# Minibinder replacements against a Stenotrophomonas HEAT repeat protein

The target was a HEAT repeat domain-containing protein from Stenotrophomonas.

Target sequence: MLHFLEPAEDGPWNEYICELIAMRAVCAFGPADWLRLRHMAPQMPLYWQLRCTEVLSICGLAEAEPLLLDQLDSRDDETRIQAACALQNMSVLVGSQHTQALRETLARTPVSRPSERADITLLLENALTAAS

Starting binder: DDEAKERALLLLMVDEARDVKDPEELREVLLEMVDEMFGRYERRIDRKLERNGPADADQIRREMRKARRYKRQMEERVDDFIEELEEELAEAQ

Predicted structure:
Amino acid sequence: MLHFLEPAEDGPWNEYICELIAMRAVCAFGPADWLRLRHMAPQMPLYWQLRCTEVLSICGLAEAEPLLLDQLDSRDDETRIQAACALQNMSVLVGSQHTQALRETLARTPVSRPSERADITLLLENALTAAS
Amino acid sequence: DDEAKERALLLLMVDEARDVKDPEELREVLLEMVDEMFGRYERRIDRKLERNGPADADQIRREMRKARRYKRQMEERVDDFIEELEEELAEAQ
């Protein structure tokens, strides 16, 4: 149940407690819930998509992989970055169709964020290796 | 405000553990849930430390201290809840 992700963008979002509440809800998801979440997420405001991606990044659930892959094409740079990092942390083997999105994400990631750049680079290398 | 969100999380945890009747067993289950949840944050933060080295180390250490502060606050909410439950059971006797 992710209704608490819907408060206004400047509402009282606590990245630790609110994320943990969302994580408990997501951990209870069945297959229908995952399908619904994946279909609704692109229609939600960008701040909602970022919050959702951040929650999924700490869950480590394989069921989240399709949505995280979708988020590599997000209009929000931070969402793209967080999705790539989550996929790398989960050791997801991304397909070559994501190569361009990952290149763009890396290009948009500031050099002052070496941890995120490293995660994106590794994920991109995996995608390029799969193409070979 | 933080207290209200922490209580909302606690109530979700209590609902998940609804089959546990003994207050001391419930305390252990709830504290294990706290450990598991915050363990996910700590693993993410530790991974950042491994990959970045000294470049971001101060910021990452602040993230760890903040996560541990929230963990302690949740542990306090669990203890308070169990104390209230024990008082209610004693009064019902």

All structures and effects on binding described here were computed, and none was measured.

## L9D + L12F + R47Q

With L9D + L12F + R47Q, the binder was predicted to grip the target worse than the starting design, which remained the template. In helix 1 of the binder, L9 had rested against target I17, L20 and I21, and L12 against I21. In helix 2, R47 had hydrogen-bonded to target N89 and formed a salt bridge with D119.

The mutant could not be placed reliably on the target. A carboxylate against a hydrophobic patch was a plausible cause, but the larger ring at 12 or the lost charge at 47 could also have contributed.

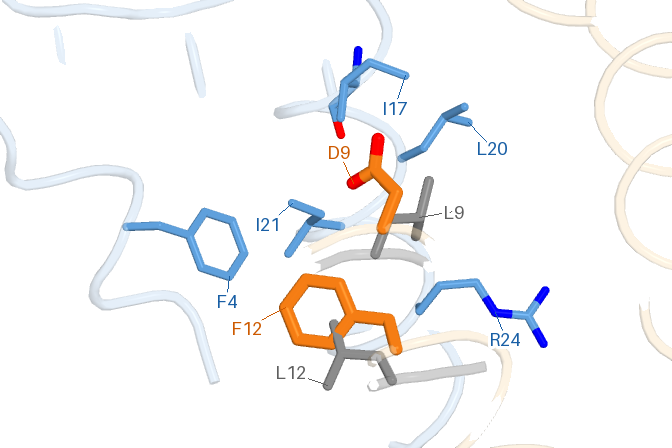
L9D and L12F laid onto the earlier pose near target I17, L20 and I21, with old side chains gray, new ones orange and target residues blue. In every panel, a dashed line is a polar contact in that particular model; the text counts only contacts that most of the models share.

## R44A + R47F + N52H

R44A + R47F + N52H rendered the binder less potent in the prediction, and the template was kept. Binder R44, in helix 2, had paired with target E19 and hydrogen-bonded to S57, while R47 had reached N89 and D119. The binder's loop residue N52 had touched target P114 and bonded to the backbone of S115.

No dependable pose emerged. Removing both arginines may have left the target's acidic groups without partners, although no single replacement was isolated.

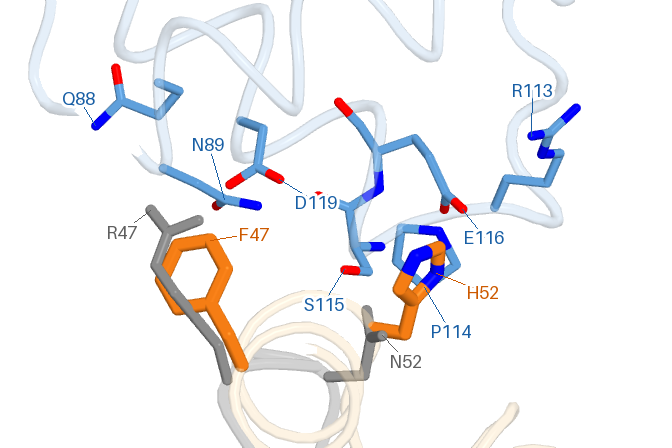
N52H and R47F laid onto the earlier pose near target N89, P114, S115 and D119.

## E36Q + R51M + E63L

The E36Q + R51M + E63L mutant underperformed the template in the model and was dropped. In helix 2, binder E36 had formed a salt bridge with target R24, and R51 with target D119. In helix 3, E63 had bonded to target Y16 through its backbone.

The mutant's position on the target was uncertain. Neither glutamine nor methionine can form a salt bridge, which suggested a cost from lost charge pairing, but the three effects could not be separated.

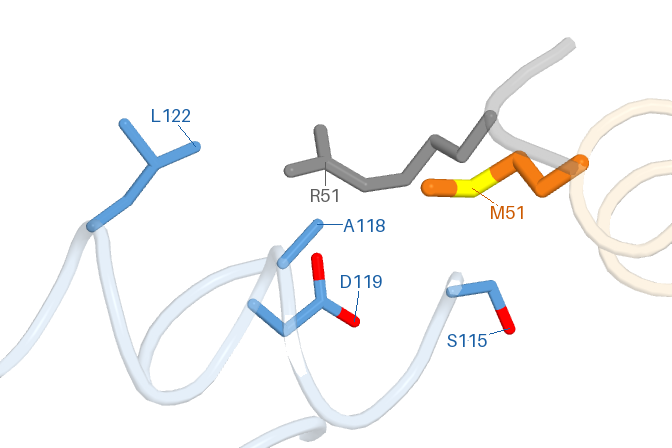
R51M with target S115, A118, D119 and L122.

## E36P

Applied to the template, E36P was predicted to disfavor binding and was not kept. The salt bridge from binder E36 to target R24 was no longer possible, and the model found no convincing arrangement of the complex. Proline also lacks the backbone NH that a helix needs, so distortion of helix 2 may have added to the loss of charge.

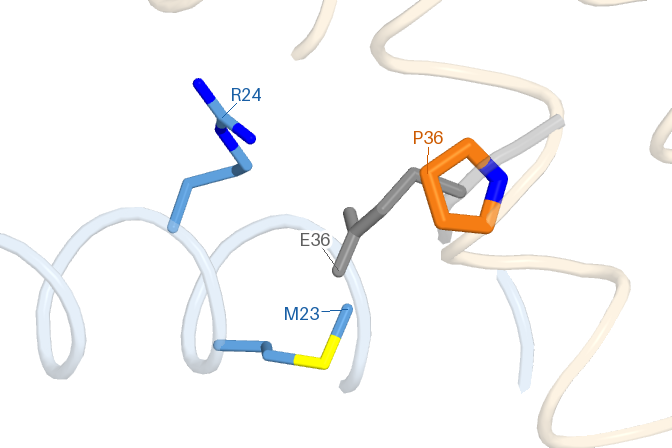
E36P with target M23 and R24.

## M37S

The M37S mutant, modelled with the target, was seemingly a stronger binder and became the template. Binder M37, in helix 2, had lain against target L20, M23 and R24. Serine kept the L20 contact, gave up M23 and hydrogen-bonded to R24. A small hydroxyl side chain plausibly suited this spot, where hydrophobic surface meets a charged group.

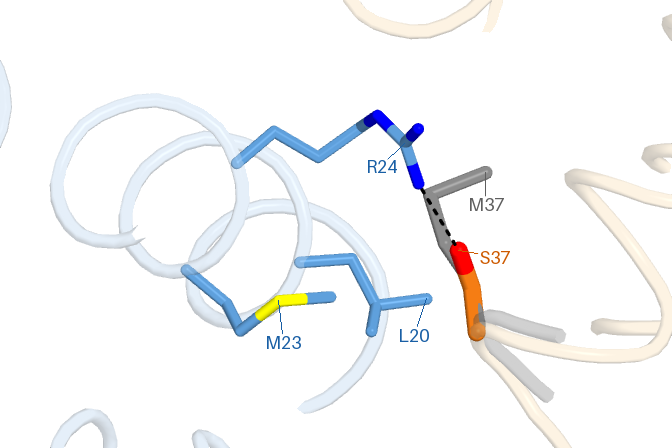
M37S with target L20, M23 and R24.

## R40K

Introducing R40K gave looser predicted binding, so the M37S template stayed. Binder R40, in helix 2, had leaned on target M23, I58 and C59 and hydrogen-bonded to the backbone of the latter two. With lysine, the pose became unreliable. Positive charge alone was apparently insufficient, perhaps because arginine's longer reach and broad guanidinium group were needed to engage the backbone carbonyls.

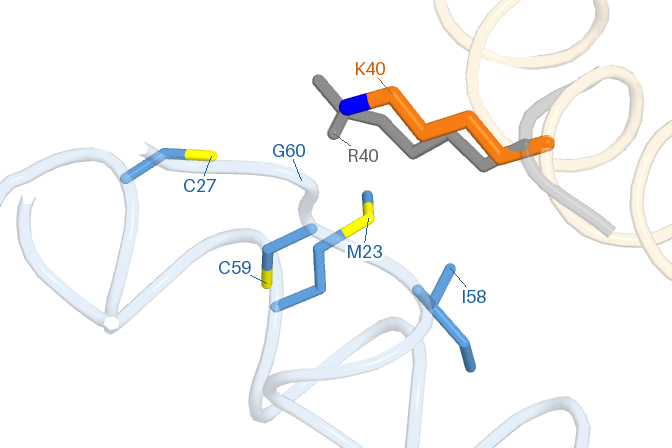
R40K with target M23, I58, C59 and G60.

## Y41K

With Y41K, the binder was predicted to grip the target far better, and this mutant became the template. Binder Y41, in helix 2, had hydrogen-bonded to target E19 and the backbone of E15 and Y16, while contacting Y16, L20 and I58. Lysine retained the E15 backbone bond and the packing on Y16 and L20, and made a salt bridge with E19.

Elsewhere, binder R44 gained bonds to target E19 and the E54 backbone, binder M33 met target R24, and binder N52 lost its bond to target S115. The likely benefit was a positive charge in an acidic pocket, carried on a chain that could still pack against hydrophobic neighbors.

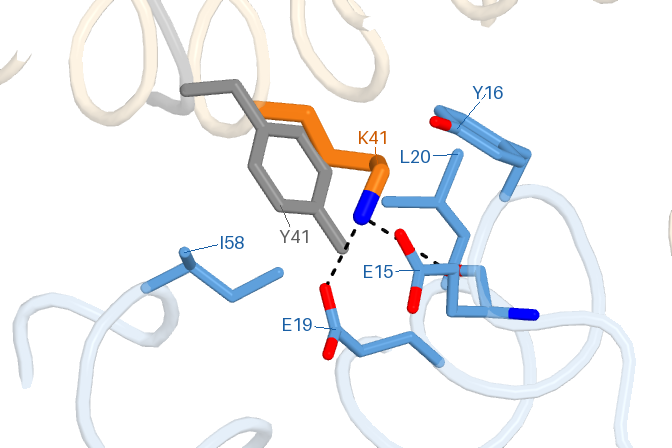
Y41K with target E15, Y16, E19, L20 and I58.

## Y70F

Y70F made the binder far less potent in the prediction and was discarded. Binder Y70, in helix 3, had covered target N14, Y16 and I17 and hydrogen-bonded to N14. Phenylalanine removed only the hydroxyl, yet the mutant had no trustworthy pose. This pointed to the N14 bond as an important anchor.

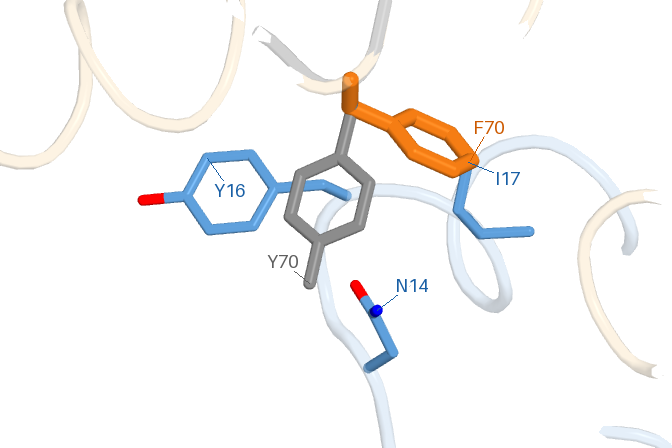
Y70F laid onto the earlier pose near target N14, Y16 and I17.

## E63R

The E63R mutant performed like the template in the model and was not adopted. Binder E63 had only grazed target Y16, whereas arginine formed a salt bridge with target E15. Binder K41 also paired with the E15 side chain, but lost its bond to that residue's backbone and its contact with target L20. These gains and losses may have cancelled.

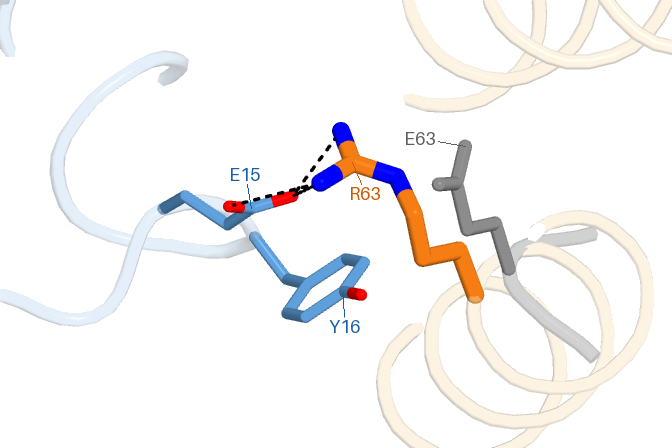
E63R with target E15 and Y16.

## K5F + S37M + R62A

Applied together, K5F + S37M + R62A were predicted to be binding-neutral, leaving the template unchanged. In helix 1, binder F5 lost the lysine's hydrogen bond to the target P12 backbone, kept its packing on P12, I17 and C18, and added N14. Restoring M37 exchanged the bond to target R24 for packing on M23 and R24, while binder M13 and M33 lost touch with R24. Binder position 62, in helix 3, had no lasting target contact in either form.

Serine at 37 was therefore dispensable in this combination. Its advantage may have faded after Y41K, or the other replacements may have offset its loss.

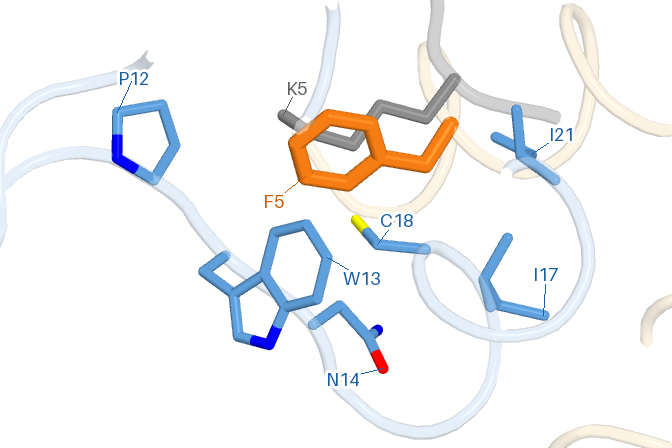
K5F with target P12, N14, I17 and C18.

## A67Q

Modelled in complex, A67Q was seemingly a far weaker binder, and it was not carried forward. Binder A67, in helix 3, had sat against target Y16. The glutamine mutant could not be docked with confidence. The methyl group probably left room for the target's ring, which a longer polar side chain would crowd.

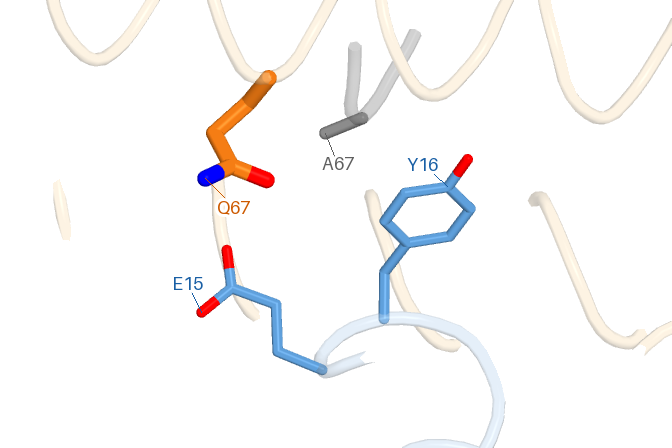
A67Q with target E15 and Y16.

## Y70I

Introducing Y70I loosened predicted binding, and the template stayed. Binder I70 still packed against target Y16 and I17, but lost both the contact and the hydrogen bond with N14. As with Y70F, hydrophobic bulk seemed unable to substitute for the hydroxyl. The contacts did not explain why isoleucine was less damaging than phenylalanine.

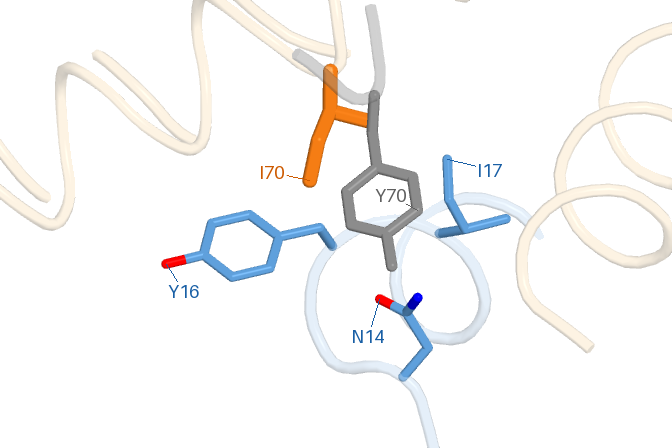
Y70I with target N14, Y16 and I17.

## R44K + D56E + E63R

With R44K + D56E + E63R, the binder was predicted to grip better, and all three replacements entered the template. Binder K44 kept the hydrogen bond to target S57 and the packing on I58, but lost the arginine's bonds to E19 and the E54 backbone. In helix 3, binder D56 had brushed target S112, and E56 lightly touched both S112 and R113.

Binder R63 again paired with target E15, and K41 shifted as it had with E63R alone. Binder L9 gained contact with target R24. Since E63R by itself had been neutral, the gain probably required R44K, D56E or both, possibly acting with R63. The contacts offered no clear explanation.

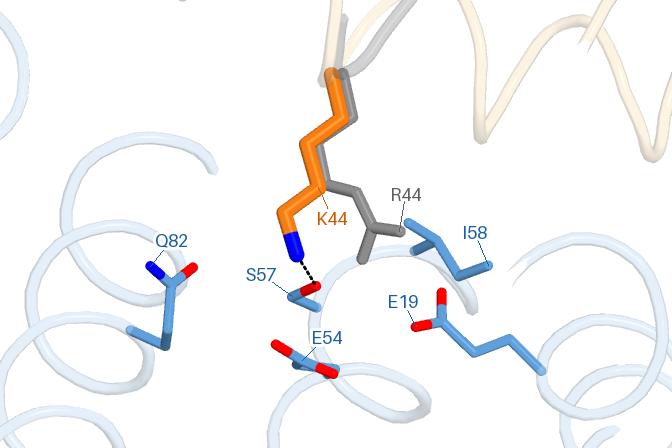
R44K with target E19, E54, S57 and I58.

## E6M

E6M rendered the binder neither more nor less potent in the prediction and was not retained. In helix 1 of the binder, methionine packed on target I17 just as glutamate had, while L9 lost contact with target R24 and M74 with target I17. Either side chain seemed to supply enough nonpolar surface here.

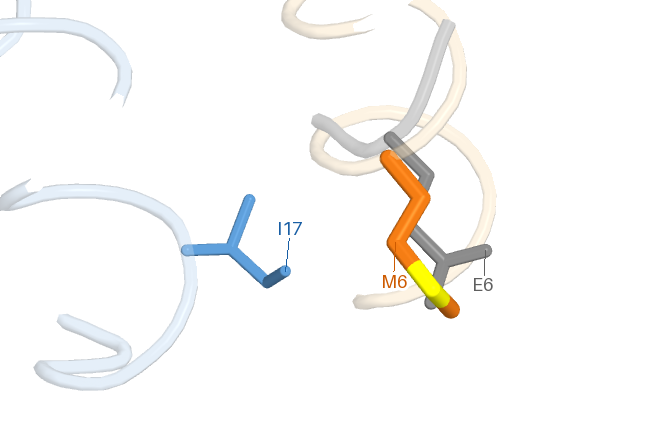
E6M with target I17.

## E16I

The E16I mutant underperformed the template by a wide margin in the model and was set aside. Binder E16, in helix 1, had lain along target R24 and formed a salt bridge with it. Isoleucine left no well-defined pose. It could not balance the arginine's charge, and the remaining acid, binder E36, was apparently not enough.

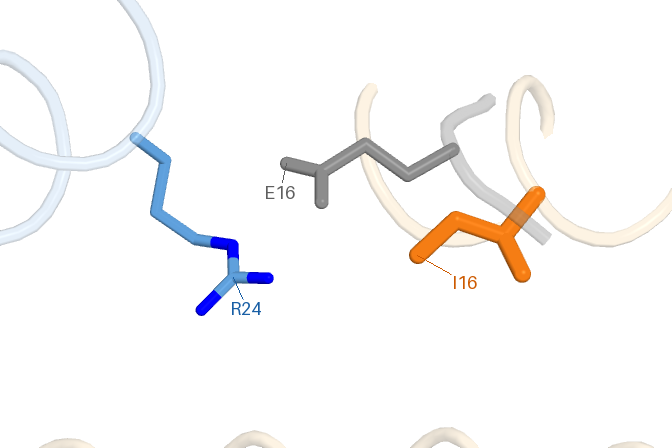
E16I laid onto the earlier pose near target R24.

## R40F

Applied to the template, R40F was predicted to disfavor binding strongly and was rejected. Binder F40 packed on target M23, I58 and C59, but could not make the arginine's hydrogen bonds to the I58 and C59 backbone. Binder L9 and M13 also lost contact with target R24. Together with R40K, this suggested that neither packing nor charge could stand in for the guanidinium group.

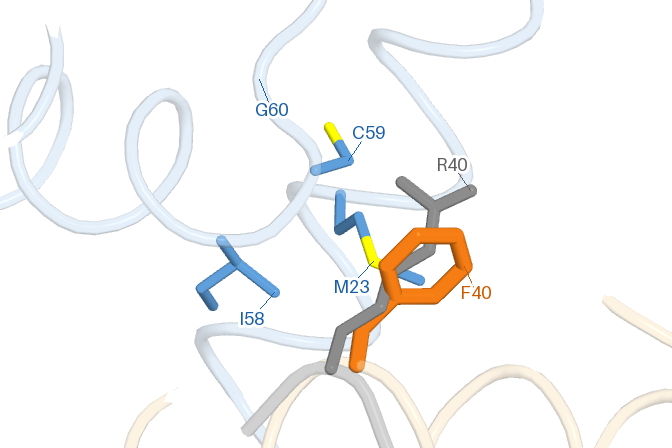
R40F with target M23, I58, C59 and G60.

## The resulting design

The best design carried M37S + Y41K + R44K + D56E + E63R. It was predicted to bind far better than the start, with a confidently modelled interface.

Final binder: DDEAKERALLLLMVDEARDVKDPEELREVLLEMVDESFGRKERKIDRKLERNGPAEADQIRRRMRKARRYKRQMEERVDDFIEELEEELAEAQ

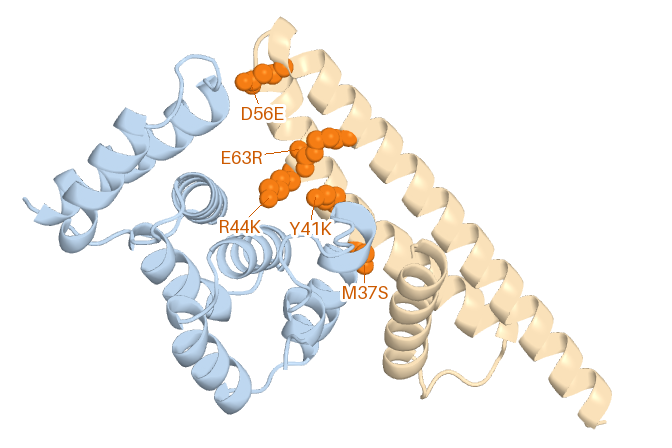
The whole final complex, with the target pale blue, the binder pale orange and side chains that differ from the start as orange spheres.

## What the predictions favored

The predictions favored a hydrophobic center bordered by well-matched polar groups. Binder L9, L12, F38 and M74 covered the target's I17, L20 and I21 patch, although none was tested alone. Around target Y16, the preferred binder residues were a small alanine at 67 and a tyrosine at 70 that could bond to target N14.

Target R24 was best met by binder E16 and E36, with serine at 37 helpful in one background. Lysine at binder position 41, facing target E15 and E19, gave the largest predicted gain, and position 40 favored arginine for the target's I58 and C59 backbone. Binder K44, K48, R51 and R63 reached target S57, E116, D119 and E15 respectively, though none was shown to help on its own. Binder positions 6 and 63 tolerated the replacements tried singly.

The predictions argued against removing the acids around target R24, putting proline at binder position 36, enlarging A67 to glutamine, or replacing R40 or Y70, even with their closest chemical relatives.